Client: What does the starting design look like, and how does it sit? The target is FK506-binding protein 1B from Neurospora crassa: MGVNKITHVAGTGPQPEAGQTVVIEYTGWLKDSSQADGKGAEFDSSIGRGDFVTQIGVGRLIRGWDEAVLKMKVGEKATLDISSDYGYGERGFHGHIPPNADLIFDVYLKGLQ

The starting design is a 66-residue minibinder: MKIKYVPYEFEHEGKTYIADVSDLGDVFVYREDSGEEVDAKKYKSVLLPGPNSAKNLENEAFEVEV

Consultant: Every complex here is a computed model, so structures and outcomes alike are predicted rather than measured. The binder's helix places Pro51 in a pocket formed by the target's Tyr26, Phe52 and Trp65, with a backbone hydrogen bond to target Ile62. Nearby, binder Pro49 rests against the target's Phe43, Asp44 and His96. The binder's strands and an adjoining loop meet the target loop running from Phe93 to His96.

Client: What happens with the binder replacements Leu24Gly and Ser53Ala?

Consultant: The modelled interaction stays about the same. Loop position 24 only grazes target Gly95 with either residue. In the helix, Ala53 gives up serine's hydrogen bonds to the backbone of target Gly59 and Arg60. Gains elsewhere, including a salt bridge from binder Lys44 to target Asp44, may compensate. The starting design remains the running best.

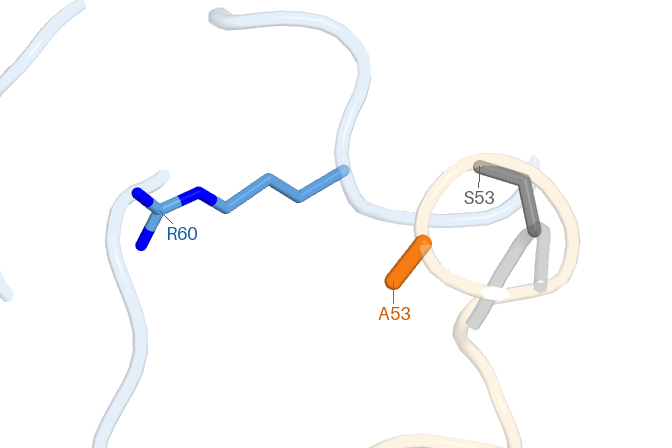
Ser53Ala near target Arg60, with the old binder laid onto the new pose, the old side chain gray, the new one orange and the target residue blue. Each close-up shows one of several predicted models, with close polar atoms joined by dashes; only those that persist from model to model count as bonds in the text.

Client: And Lys44Leu with Ser45Pro, both in the helix?

Consultant: This candidate weakens the modelled interaction and is dropped. Beforehand, binder Lys44 skims the target's Asp44 and Arg49, while binder Ser45 leans on target Phe52. Afterwards the binder cannot be placed reliably, so there are no new contacts to explain the loss or separate the replacements.

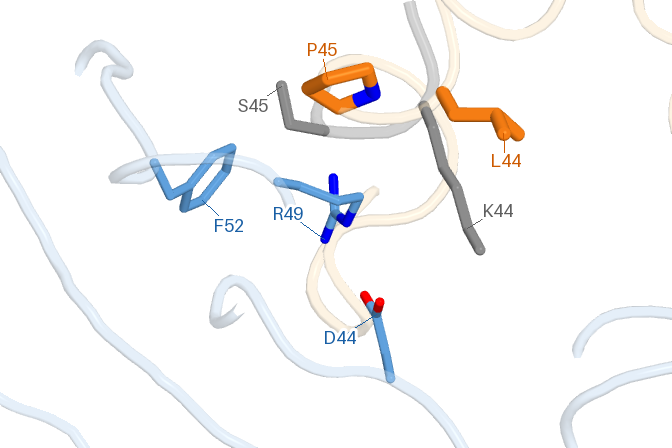
Ser45Pro and Lys44Leu with target Asp44, Arg49 and Phe52.

Client: How about His12Phe and Leu24Asn?

Consultant: The modelled interaction probably gets weaker, so neither is kept. Binder position 12, on the first strand, has no lasting contact before or after, and Asn24 brushes target Gly95 just as leucine does. These contacts offer no clear cause.

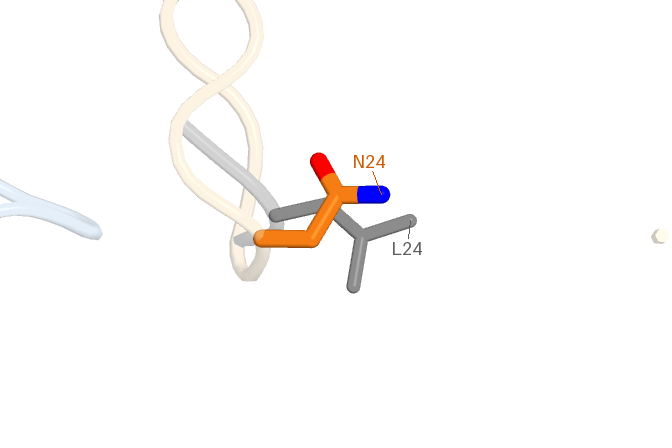
Leu24Asn, with no target residue near enough to be drawn.

Client: What do Gly25Ser and Ser45Val do?

Consultant: They make the modelled interaction weaker, and the starting design stays. Binder Gly25, on the third strand, hydrogen-bonds through its backbone to target His96, whereas Ser25 merely grazes target His94. Val45 loses serine's contact with target Phe52. The binder also shifts: its Lys4 and Val6 leave target His94, and Lys4 ends up beside the likewise positive target Arg91. That disrupted hold on the loop may explain the result, though either replacement could be responsible.

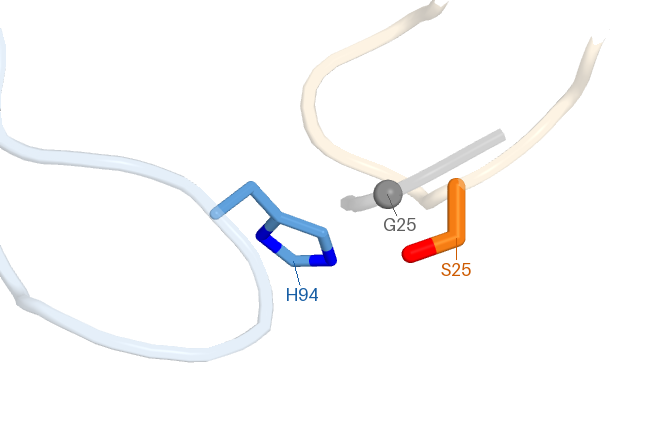
Gly25Ser near target His94, with the old binder laid onto the new pose.

Client: What about Ser45Gly with Pro49Met?

Consultant: The modelled interaction gets stronger, making this candidate the running best. Where binder Pro49 lies against the target's Phe43, Asp44 and His96, Met49 reaches among the target's Tyr26, Phe52, Ile62, Trp65 and Phe105. It takes over both the pocket and the backbone bond to target Ile62 from binder Pro51, which now rests on the target's Ile62, Tyr88 and Phe93. Binder Leu48 picks up a backbone hydrogen bond to target Tyr88, while Gly45 only skims target Phe52 and its neighbours.

A long, flexible, nonpolar side chain plausibly suits this aromatic pocket, and glycine may give the helix room to settle. Since the replacements arrive together, neither gets sole credit.

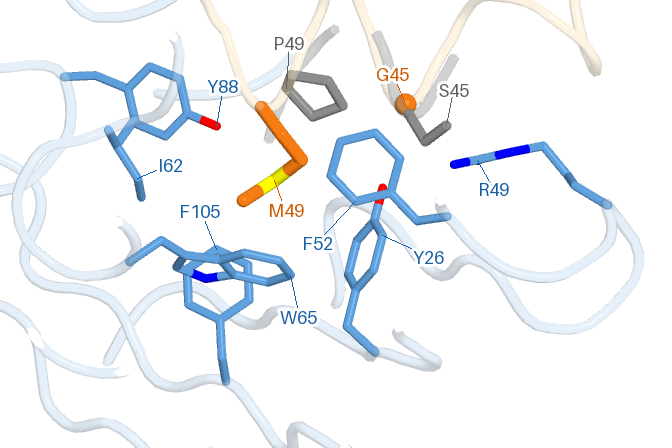
Pro49Met and Ser45Gly with target Tyr26, Arg49, Phe52, Ile62, Trp65, Tyr88 and Phe105, the old binder laid onto the new pose.

Client: From there, how do Ala40Ser and Pro51Ala fare?

Consultant: They strengthen the modelled interaction slightly, and both carry forward. Helix position 40 makes no consistent contact either way. Binder Ala51 keeps proline's packing against target Tyr88 and Phe93 but lets go of target Ile62. Binder Lys44 also draws away from target Arg49, so relief of repulsion between positive charges may contribute.

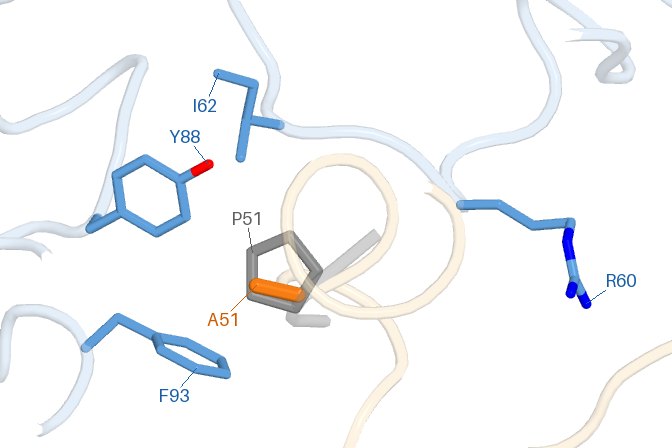
Pro51Ala with target Arg60, Ile62, Tyr88 and Phe93.

Client: What comes of Lys44Val and Asn52His?

Consultant: The modelled interaction is essentially unchanged, as is the running best. Binder Val44 settles against target Arg49, which lysine only brushes. Binder His52 retains asparagine's contacts with target Gly59 and Leu61, adding a hydrogen bond to the latter's backbone and packing against target Arg60. However, binder Asp23 loses a hydrogen bond to target His94, and binder Asn56 leaves target Arg91. The gains and losses may cancel.

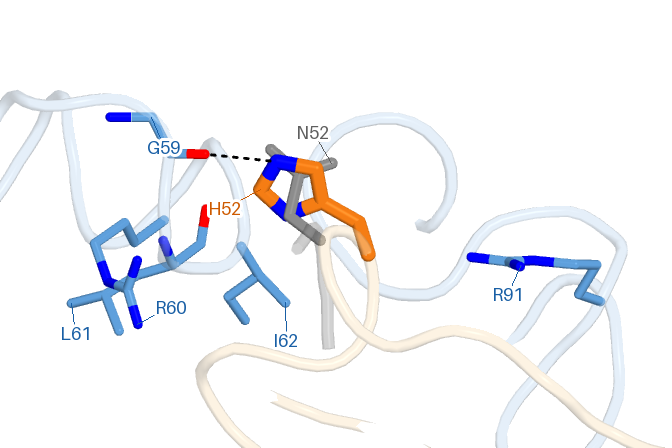
Asn52His with target Gly59, Arg60, Leu61, Ile62 and Arg91.

Client: Suppose the helix takes Gly45Pro and Ala51Pro?

Consultant: There is little difference in the modelled interaction, so neither is adopted. Binder Pro45 meets target Arg49 and Phe52 more fully than glycine does, and binder Pro51 trades target Phe93 for Ile62. Binder Lys44 gains a salt bridge to target Asp44 but also approaches the positive target Arg49, while binder Asp23 loses its backbone bond to target His94. This looks like another even exchange.

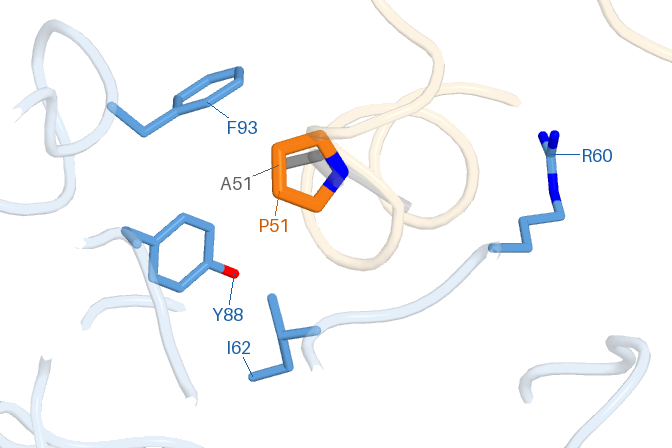
Ala51Pro with target Arg60, Ile62, Tyr88 and Phe93.

Client: And the candidate with Met49Pro and Ala54Pro?

Consultant: Its modelled interaction is far weaker, and it is discarded. Binder Pro49 stays in the pocket and keeps the backbone bond to target Ile62, but falls short of target Phe105. In the binder's loop, Pro54 gains a contact with target Phe93 that alanine lacks, while binder Ala51 loses its own. Binder Leu48 switches its backbone bond from target Tyr88 to Tyr26. Shallower pocket filling is a plausible cause, although Pro54 may share the blame.

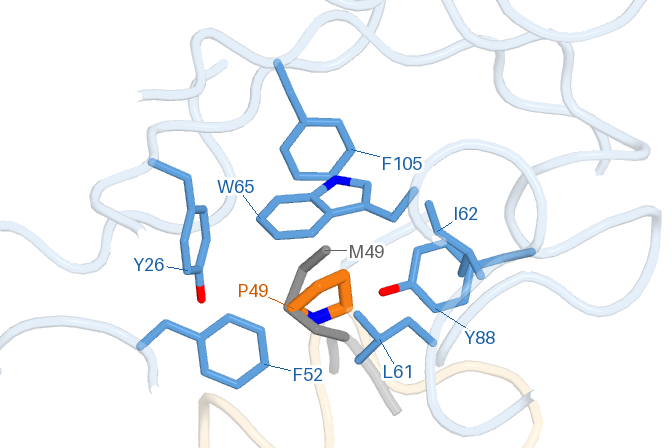
Met49Pro with target Tyr26, Phe52, Leu61, Ile62, Trp65, Tyr88 and Phe105.

Client: What is the effect of Asp23His with Gly45Phe?

Consultant: The modelled interaction weakens sharply, so the running best stands. No dependable arrangement of the complex emerges, leaving only the old contacts to reason from. Histidine may disturb the hydrogen bonds between binder Asp23 and target His94. Phenylalanine may be too bulky where binder Gly45 skirts the target's Tyr26, Asp44, Arg49 and Phe52.

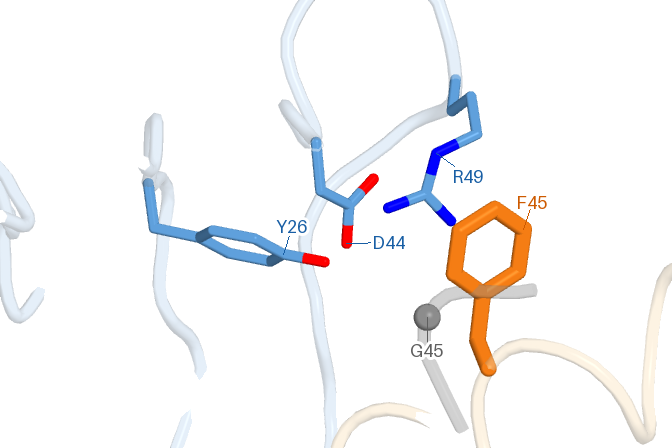
Gly45Phe with target Tyr26, Asp44 and Arg49.

Client: How does Leu24Asp with Lys44Leu turn out?

Consultant: This pair gives a stronger modelled interaction and joins the running best. The contacts hardly show why: binder position 24 still grazes target Gly95, and position 44 still skims the target's Asp44, Arg49 and His96. Removing a positive charge near that arginine might help, but the candidate with Val44 also removes it and gains nothing overall. Lys44Leu also appears in the weaker candidate with Ser45Pro, a reminder that a pair's outcome is no verdict on each member.

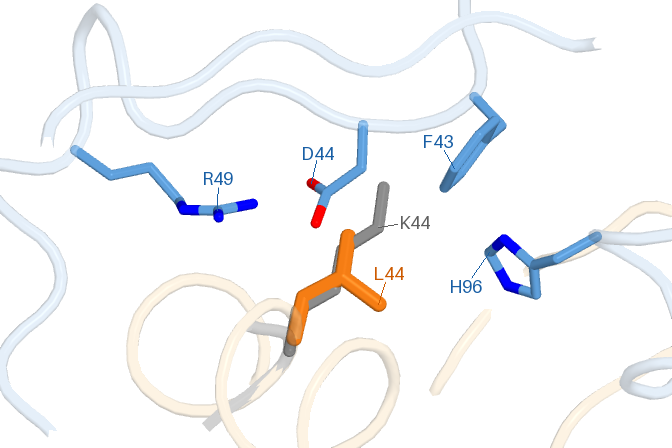
Lys44Leu with target Phe43, Asp44, Arg49 and His96.

Client: What if Ile18Leu is combined with Ala51Pro?

Consultant: The modelled interaction becomes much weaker, and both are left behind. Binder position 18, on the second strand, has no stable contact with either side chain. Binder Pro51 again exchanges target Phe93 for Ile62, and binder Asp23 again loses its backbone bond to target His94. The same changes accompany a neutral outcome alongside Gly45Pro, so they do not by themselves explain a drop this large.

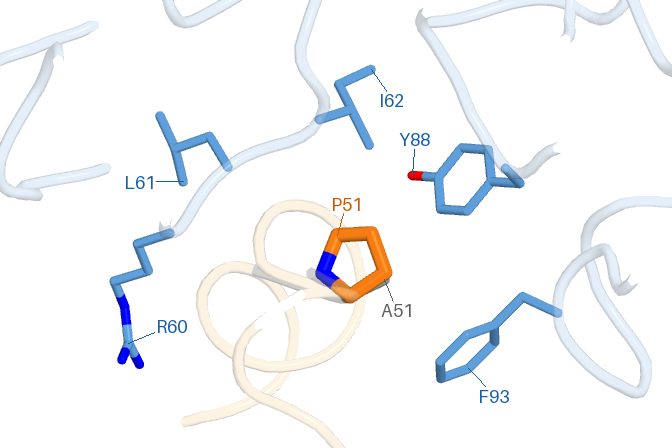
Ala51Pro with target Arg60, Leu61, Ile62, Tyr88 and Phe93.

Client: What about Val27Ser and Leu47Thr?

Consultant: A weaker modelled interaction results, so neither carries forward. On the third strand, Ser27 loses valine's faint contact with target His96. Binder Thr47 keeps leucine's contact with target Phe93, and adds the target's Phe43 and His96 plus a hydrogen bond to target Asp44. But the binder moves, separating its Val21 from target Phe93 and breaking the backbone bond from its Asp23 to target His94. The new contacts apparently fail to repay those losses.

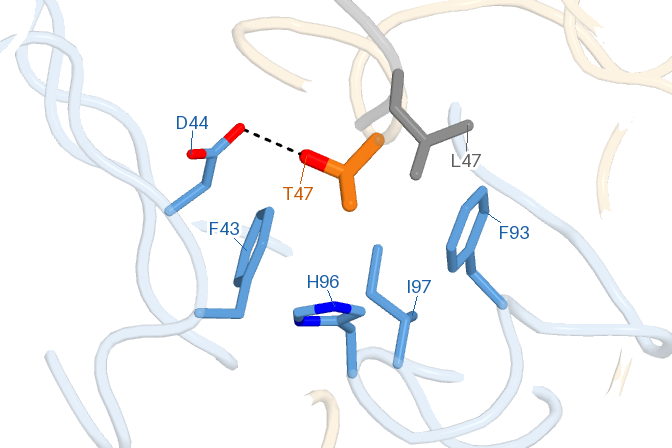
Leu47Thr with target Phe43, Asp44, Phe93, His96 and Ile97, the old binder laid onto the new pose.

Client: And His12Glu with Leu47Ile?

Consultant: The modelled interaction gets weaker, leaving the running best in place. Binder Glu12 forms a salt bridge with target Arg60, which histidine scarcely reaches, and Ile47 rests on target Phe93 as leucine does. Binder Asp23, however, loses its backbone bond to target His94. Isoleucine and threonine both branch close to the backbone, which may suit helix position 47 less well than leucine, though neither is tested alone.

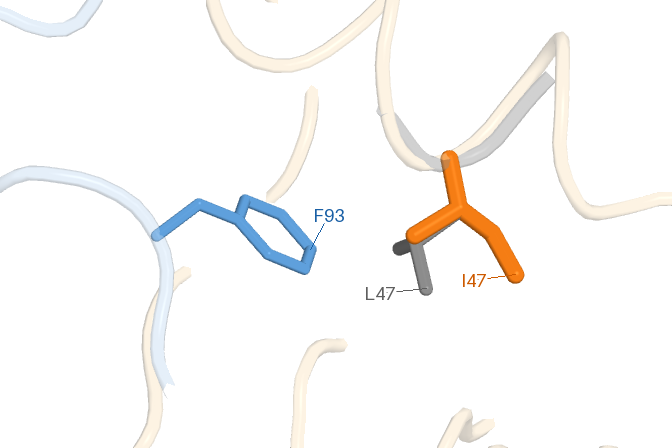
Leu47Ile beside target Phe93.

Client: What do Val46Ile and Gly50Asn bring?

Consultant: They weaken the modelled interaction greatly and are set aside. Binder Ile46 brushes target Phe52 but loses valine's light touch on target Arg60. Binder Asn50 adds only glancing contacts with target Phe52 and Thr54 to glycine's with target Arg60 and Leu61. Meanwhile, binder Lys4 releases target His94, and binder Leu48 leaves target His96. Extra bulk on the helix may unsettle those contacts from a distance.

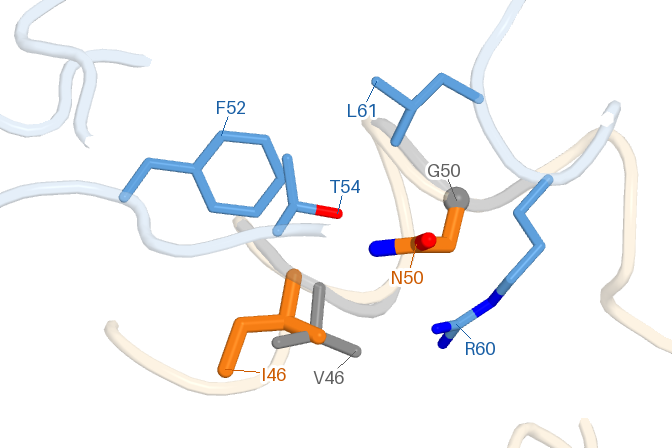
Gly50Asn and Val46Ile with target Phe52, Thr54, Arg60 and Leu61.

Client: Which design is best overall?

Consultant: It is the candidate carrying Leu24Asp, Ala40Ser, Lys44Leu, Ser45Gly, Pro49Met and Pro51Ala. Its modelled interaction is far stronger than the starting design's, and its interface is predicted with moderate confidence. The sequence is: MKIKYVPYEFEHEGKTYIADVSDDGDVFVYREDSGEEVDSKKYLGVLLMGANSAKNLENEAFEVEV

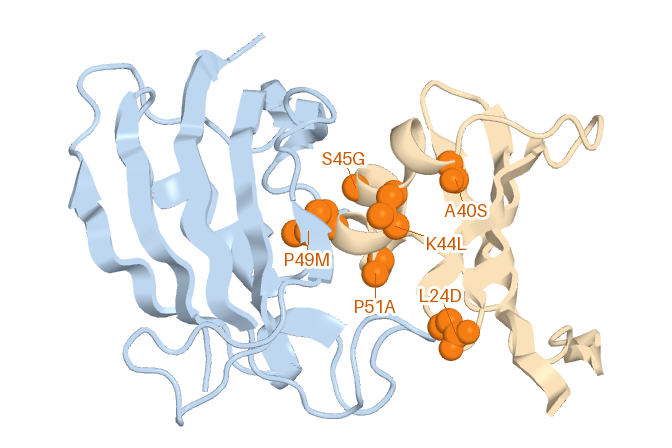
The whole final complex, with the target pale blue, the binder pale orange and side chains that differ from the start as orange spheres.

Client: So what does this target want from a binder?

Consultant: The predictions favor a long, nonpolar side chain at binder position 49, with methionine reaching target Phe105 while its backbone bonds to target Ile62. Around it, they favor leucines at 47 and 48 against target Phe93, and small residues at 45, 50 and 51. They also favor keeping the hold on the target's Phe93 to His96 loop: packing from binder Val6, Tyr8 and Val21, and hydrogen bonds from binder Lys4, Tyr8, Asp23 and Gly25.

Because the replacements come in pairs, these preferences are inferences. With that caveat, the predictions argue against proline at 49, bulk at 45 or 50, branching near the backbone at 47, and new contacts that come at the expense of those with target His94.